A glycine flanked by two leucines, where the chain turns between helices, marks the binding site on this target, a DUF1127 domain-containing protein from an unclassified Shimia.

Target sequence: MAYAANSAPVAAPKASGFSAFIANLAERLRQYRVYRETYNELSALSDRELNDLGLSRSMIRRLAIEASQDA

The binder is a nanobody, numbered sequentially along its chain, and it starts as: QVQLQESGGGLVQAGGSLRLSCAASGNLSSVLFMGWYRQAPGKEREFVASITPLGFTNYADSVKGRFTISRDNAKNTVYLQMNSLKPEDTAVYYCAVVQGYFGPGRRLTRYWGQGTQVTVSS

This is the structural model for those sequences.
């Protein structure tokens, strides 16, 4: 049995603190999904396709990070 | 659906300047970057310049030092300041928006404007 982390209760009258924590985790997951899908889609482009967009492979990570923050 | 409206093209003498504008409207969620491309007669469309929402710019080697891309975040508008123009810059200039992933079923999508003619006489 794990140590008592799950017995450290979120106070019932202040469920907003735990709810805010969960909402922040959900937002981080959403951002990661946007990052990963953007990164994967750009990475799957050929060198010619990237050049047609005016991109280099070195820009892909930055574009994916920016997309995750704007989404 | 994204709509792009270019303006600012025209006829100018070599060494002169022009400023192009591109106003974007419609569903502008998840924009990766906006940019300018050009197509001269008998040639393929080529990249000119791009700018990301956070202001990072990229330029084709042929225009570095002469062209500057900028944006007005409040108006969803990008500008291309073209200085020291050469006859070789003569082309139809197209604005583009590239949108990325923002949910299931979404894919990288590029939208084009109708283009604006830039003619540089010698």
């Amino acid at each position: 049995m794990a140590y008592a982390a799950n017995s450290a209760p979120v106070a019932a009258p202040k469920a907003s603190g735990f709810s805010a924590f969960i909402a922040n985790l959900a937002e981080r997951l959403r951002q990661y999904r946007v990052y990963r899908e953007t990164y994967n889609e750009l990475s799957a482009l050929s060198d010619r396709e990237l050049n047609d967009l005016g991109l280099s492979r070195s820009m892909i990570r930055r574009l994916a990070i920016e997309a995750s923050q704007d989404a | 659906q994204v709509q792009l409206q270019e303006s600012g093209g025209g006829l100018v003498q070599a060494g002169g300047s022009l400023r192009l504008s591109c106003a974007a409207s419609g569903n502008l969620s998840s924009v990766l970057f906006m940019g300018w491309y050009r197509q001269a007669p008998g040639k393929e469309r080529e990249f000119v310049a791009s700018i990301t929402p956070l202001g990072f710019t990229n330029y084709a080697d042929s225009v570095k030092g002469r062209f500057t891309i900028s944006r007005d975040n409040a108006k969803n508008t990008v500008y291309l300041q073209m200085n020291s123009l050469k006859p070789e810059d003569t082309a139809v200039y197209y604005c583009a928006v590239v949108q990325g992933y923002f949910g299931p079923g979404r894919r990288l999508t590029r939208y084009w404007g109708q283009g604006t003619q830039v003619t540089v006489s010698s």

All structures and binding effects here are computed, not measured, and may be mistaken. Each trial makes replacements in the template, meaning the best design so far.

Problem: What are Ser30→Asn in CDR1 and Arg107→Pro in CDR3 likely to do to binding?

Solution: Likely diminish it, so the template stays. Neither residue at position 30 keeps contact with the target, and both at 107 only graze target Glu41. The contacts leave the loss unexplained.

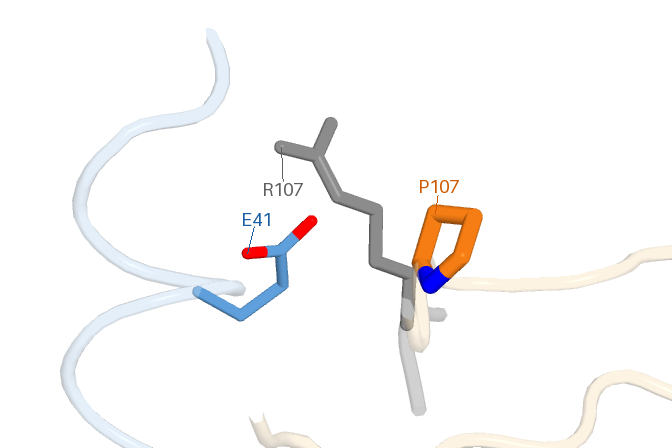
Arg107→Pro beside target Glu41, with the old side chain gray, the new one orange and the target blue. Only one of the repeated predictions is pictured each time, with dashes for its possible hydrogen bonds; a bond that most other predictions lack is treated as absent in the text.

Problem: If Phe33→Glu in CDR1 and Arg107→His were made, would binding suffer?

Solution: Yes, predicted binding suffers greatly. Phe33 rests against target Leu53 and Leu55, whereas the variant cannot be placed reliably. A carboxylate probably suits these leucines poorly, though the two replacements are not tested separately.

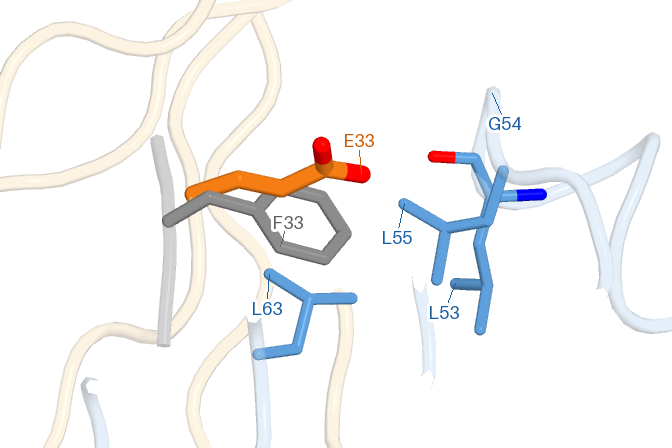
Phe33→Glu near target Leu53, Leu55 and Leu63.

Problem: Where does a variant with Phe56→Gly, Tyr101→Asp and Arg107→Met stand relative to the template?

Solution: Behind it in predicted binding, with an uncertain position on the target. In the template, CDR2's Phe56 lies against target Arg62, and CDR3's Tyr101 covers target Arg33, Val34 and Glu37. Losing both rings may cost packing, and aspartate could repel Glu37.

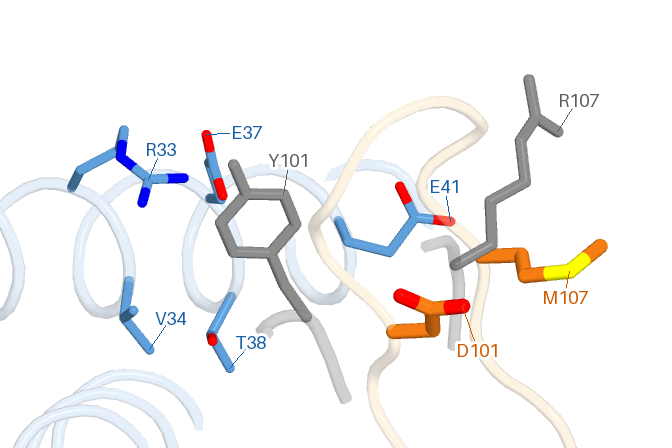
Tyr101→Asp and Arg107→Met by target Arg33, Val34, Glu37 and Glu41.

Problem: How should Leu32→Val with Leu54→Trp rank against the template?

Solution: Far below it in computed binding. Leu32 in CDR1 meets target Thr38, and Leu54 in CDR2 meets target Glu66. No dependable complex emerges for the variant; valine may be too short, or tryptophan too bulky.

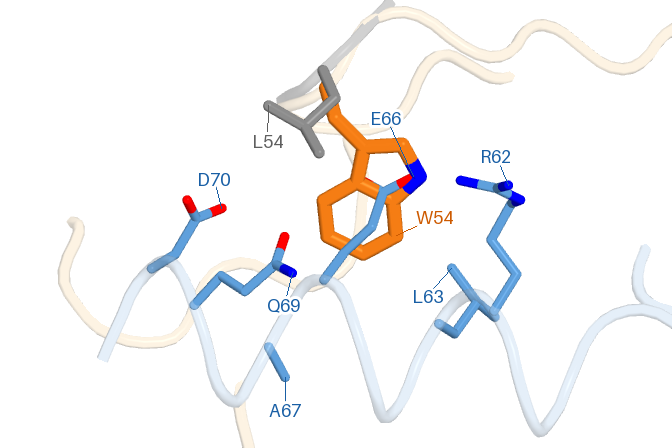
Leu54→Trp, overlaid on the template's pose, near target Arg62, Glu66 and Asp70.

Problem: Could Phe33→Tyr and Arg107→Lys boost affinity?

Solution: No, they likely reduce it. Both are conservative, yet the variant's placement is doubtful. Since Arg107 hardly reaches the target, the likelier cause is a polar hydroxyl where Phe33 meets target Leu53 and Leu55.

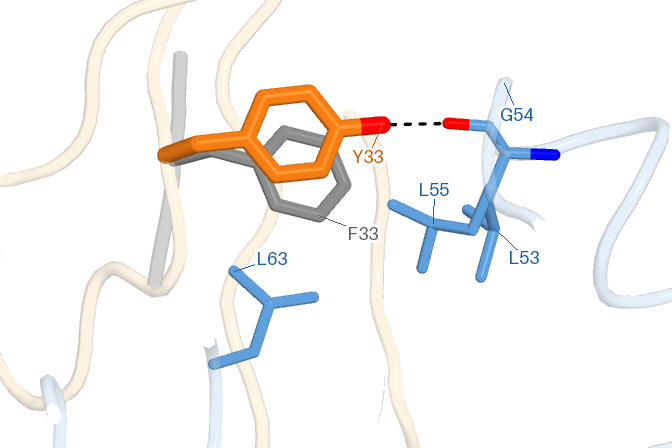
Phe33→Tyr near target Leu53, Leu55 and Leu63.

Problem: What are Leu54→Gly and Phe102→Tyr likely to do to binding?

Solution: Likely enhance it, and both enter the template. Where leucine leaned on target Glu66, binder Gly54 makes a backbone hydrogen bond to it. Removing the side chain may let the backbone approach the carboxylate. Position 102 in CDR3 has no lasting contact either way, but may still contribute.

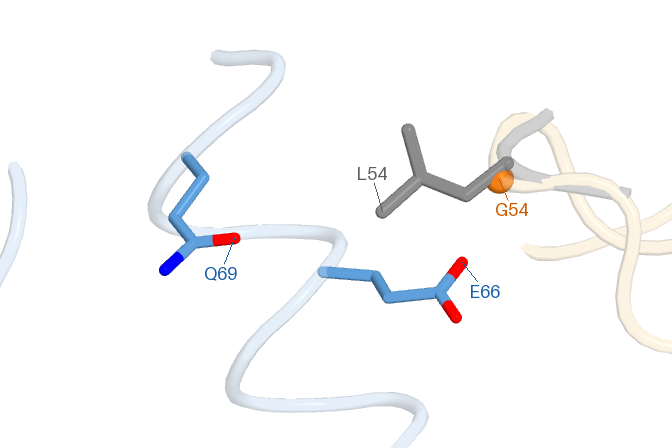
Leu54→Gly beside target Glu66 and Gln69.

Problem: Would binding suffer with Tyr101→Thr and Tyr102→Phe?

Solution: Yes, modelled binding weakens. Position 101 trades target Val34 and Glu37 for Glu41, while Phe102 picks up target Val34 and Ala71. Binder Leu108 reaches target Leu45 but loses its backbone hydrogen bond to Glu41. The new contacts apparently fail to repay those lost.

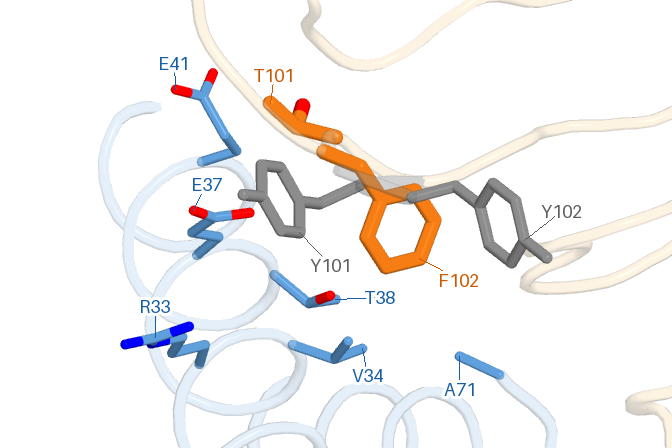
Tyr101→Thr and Tyr102→Phe by target Val34, Glu37, Glu41 and Ala71.

Problem: Where do Pro53→Arg in CDR2 and Leu108→Lys in CDR3 leave the binder?

Solution: Far behind the template in predicted binding, with no trustworthy pose. Pro53 only brushes target Glu66 and Asp70, but Leu108 nestles against target Glu41 and Leu42. Lysine might seem to suit the glutamate, yet its charge may be unwelcome beside Leu42. Losing proline could also loosen CDR2.

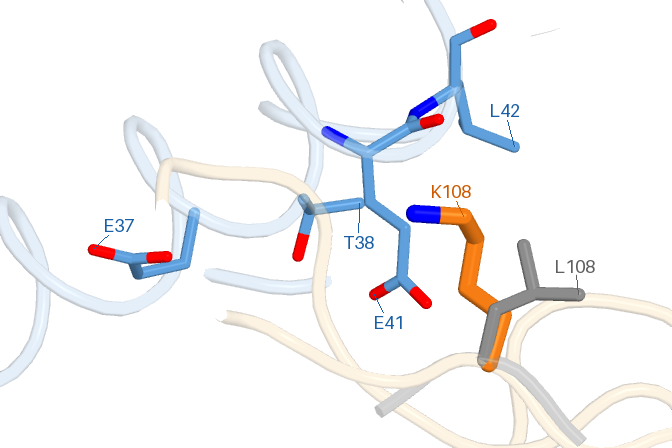
Leu108→Lys, overlaid on the template's pose, near target Glu41 and Leu42.

Problem: How should Gly54→Tyr with Tyr101→Leu rank against the template?

Solution: Below it in computed binding. Tyr54 lies against target Glu66 without glycine's backbone hydrogen bond, a plausible cost. Leu101 keeps target Glu37 and adds Glu41, leaving Val34 to binder Tyr102, a shift that may also matter.

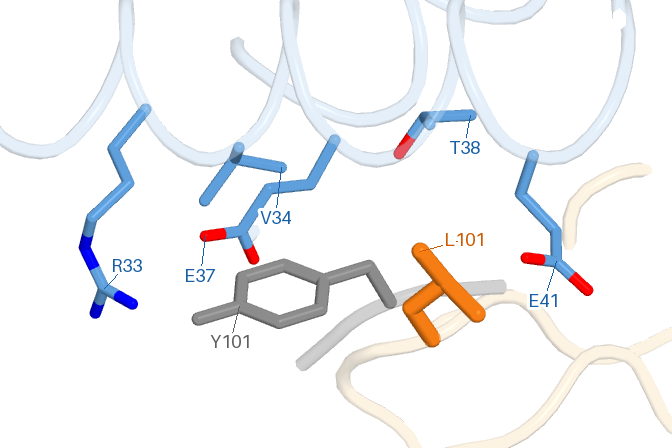
Tyr101→Leu by target Val34, Glu37 and Glu41.

Problem: Could Gly54→Leu and Tyr101→Asp strengthen binding?

Solution: No, they likely weaken it greatly, and the pose becomes uncertain. The glycine that bonds to target Glu66 is gone, and an acid replaces the ring beside target Val34 and Glu37. Because the starting design docks with Leu54, suspicion falls more on aspartate.

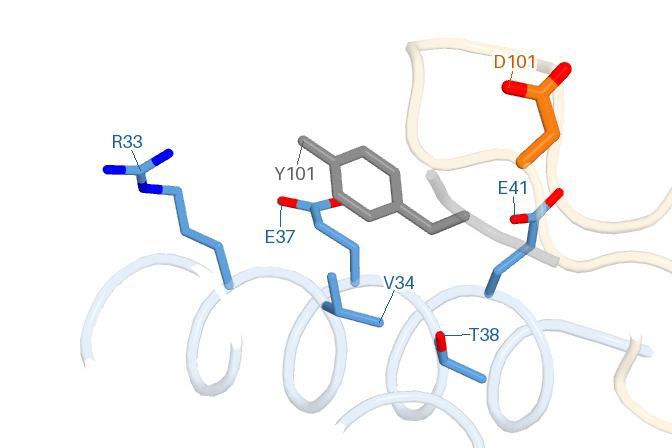
Tyr101→Asp, overlaid on the template's pose, near target Val34 and Glu37.

Problem: What effect are Ser30→Asn and Gly100→Met likely to have on binding?

Solution: Likely an improvement, and both join the template. Position 30 still makes no stable contact, but CDR3's Met100 reaches target Glu41, which glycine does not. Binder Tyr102 now rests on target Val34 and Glu37 and hydrogen-bonds to Thr38. These gains seem to outweigh the loss of binder Tyr101's contact with Glu37 and Leu108's backbone bond to Glu41.

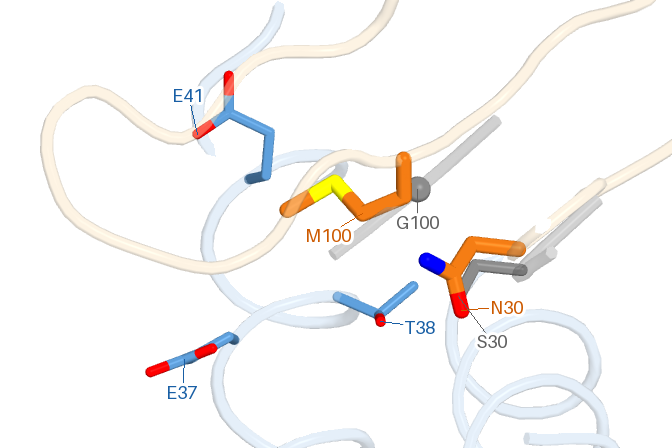
Gly100→Met and Ser30→Asn, with target Glu37, Thr38 and Glu41.

Problem: If Arg106→Pro, Arg107→Gln and Thr109→Gln were made in CDR3, would binding suffer?

Solution: No, predicted binding improves, and the template takes all three. Locally little changes: 106 still touches target Glu37, 107 skims Glu41, and 109 stays clear. Elsewhere, binder Phe33 gains target Leu63, framework Phe47 gains target Leu53, and framework Glu44 forms a salt bridge with target Arg48. Binder Arg110 loses its bond to target Asp52's backbone. Proline may stiffen the loop and reseat the binder, but its role is not isolated.

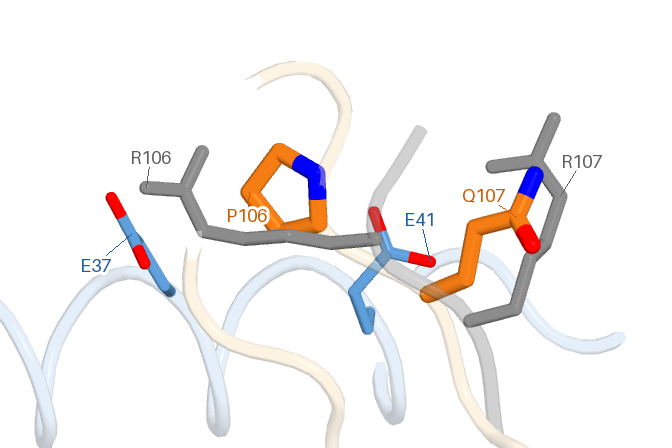
Arg106→Pro and Arg107→Gln beside target Glu37 and Glu41.

Problem: Where does a variant with Phe33→Trp, Gly55→Ile and Tyr102→Ile stand?

Solution: Far behind the template in modelled binding. Trp33 meets target Leu53 instead of Leu55 and Leu63, Ile102 lacks the hydrogen bond to target Thr38, and binder position 55 remains unengaged. Framework Tyr37 shifts its hydrogen bond from the backbone of target Leu53 to that of Asp52, and the Glu44 salt bridge breaks. Tryptophan's bulk may displace the framework.

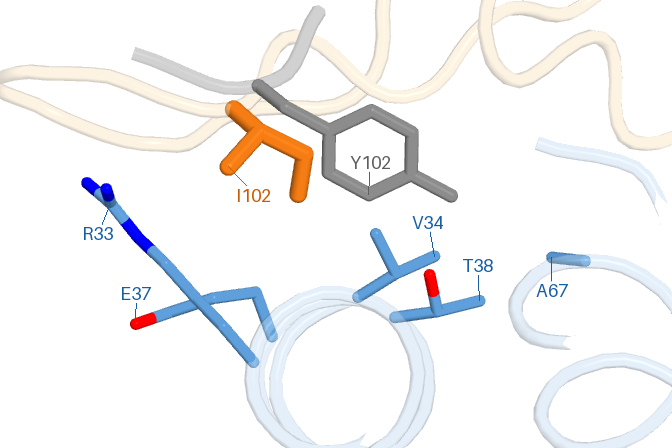
Tyr102→Ile by target Arg33, Val34, Glu37 and Thr38.

Problem: How should Gly55→Arg with Asn58→Lys, both in CDR2, be ranked?

Solution: Below the template in predicted binding. Arg55 finds no steady partner, and Lys58, like asparagine, bonds to target Gly54's backbone and touches Met59. The cost may lie elsewhere: binder Phe33, Phe47 and Leu108 lose target Leu63, Leu53 and Glu41, respectively.

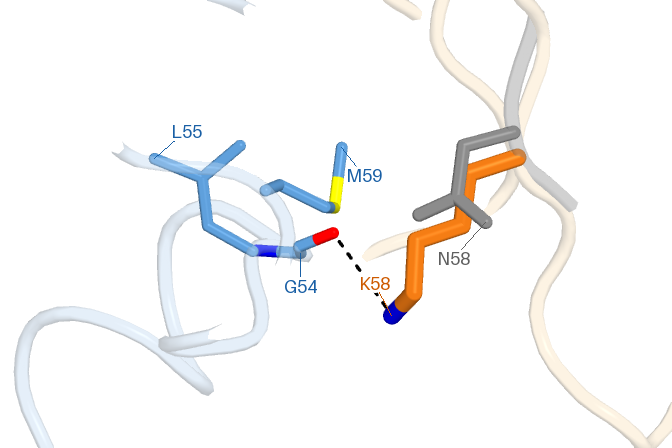
Asn58→Lys beside target Gly54, Leu55 and Met59.

Problem: Could Tyr102→Phe and Pro106→Arg boost affinity?

Solution: No, they likely reduce it sharply. Phe102 keeps target Val34 and Glu37 but has no hydroxyl for Thr38. Arg106 adds a salt bridge to Glu37, yet the contacts that Phe33, Glu44 and Phe47 gained when Pro106 arrived all vanish. This supports the idea that proline helps seat the binder.

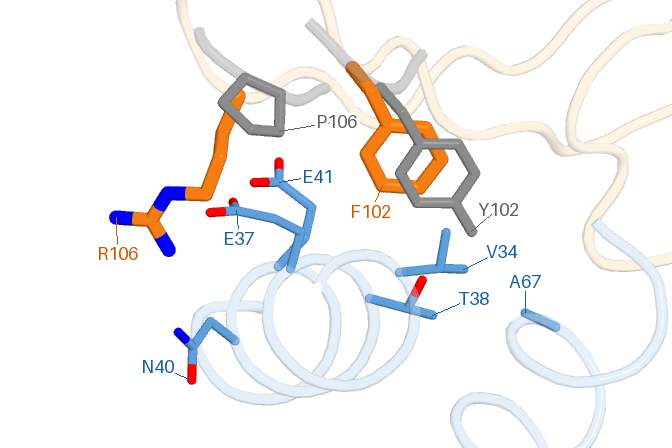
Tyr102→Phe and Pro106→Arg by target Val34, Glu37 and Thr38.

Problem: What are Phe33→Tyr and Pro106→Thr likely to do to binding?

Solution: Likely diminish it greatly. Tyr33 hydrogen-bonds to target Leu53's backbone but leaves Leu63, and Thr106 hydrogen-bonds to target Glu37. Binder Leu32 and Leu108 lose target Thr38 and Leu45, respectively. The added polar bonds apparently cannot offset the lost packing and proline's rigidity.

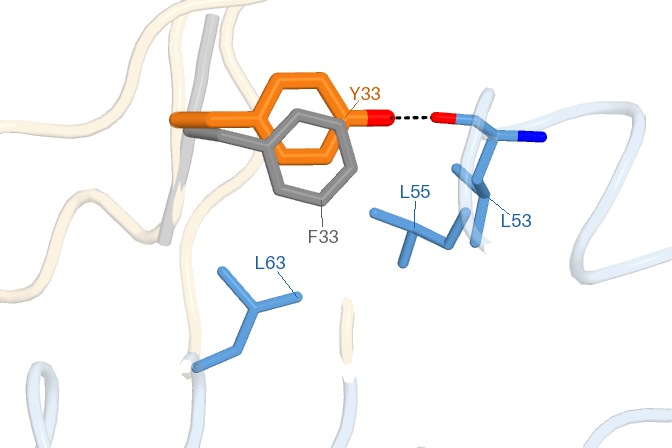
Phe33→Tyr beside target Leu53, Leu55 and Leu63.

The best design carries Ser30→Asn, Leu54→Gly, Gly100→Met, Phe102→Tyr, Arg106→Pro, Arg107→Gln and Thr109→Gln. It is predicted to bind far better than the start, with a confidently modelled interface.

Final sequence: QVQLQESGGGLVQAGGSLRLSCAASGNLSNVLFMGWYRQAPGKEREFVASITPGGFTNYADSVKGRFTISRDNAKNTVYLQMNSLKPEDTAVYYCAVVQMYYGPGPQLQRYWGQGTQVTVSS

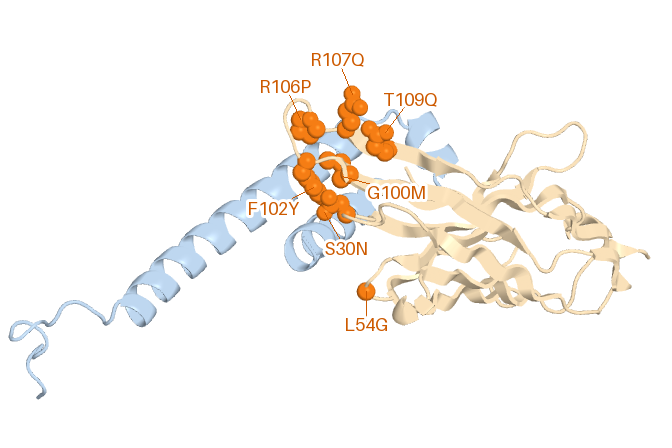
The final complex, with the target pale blue, the binder pale orange and side chains differing from the start as orange spheres.

The predictions favor a binder that covers the target's leucine-flanked turn with Phe33, Tyr37 and Phe47, while Tyr37 and Asn58 hydrogen-bond to its backbone. Target Glu66 takes hydrogen bonds from binder Thr52 and the backbone of a small Gly54. Binder Phe56 rests on target Arg62, and binder Glu44 pairs with target Arg48.

Along the target helix from Val34 to Leu42, they favor nonpolar Leu32, Met100 and Leu108, a rigid Pro106, and a tyrosine at 102 whose hydroxyl reaches target Thr38.

They disfavor variants with polar or larger residues at binder position 33, bulk at 54, smaller or acidic residues at 101, or charge at 108. Because every trial combines replacements, these preferences remain inferences. Here, an added hydrogen bond or salt bridge is no assurance of better predicted binding when packing is lost elsewhere.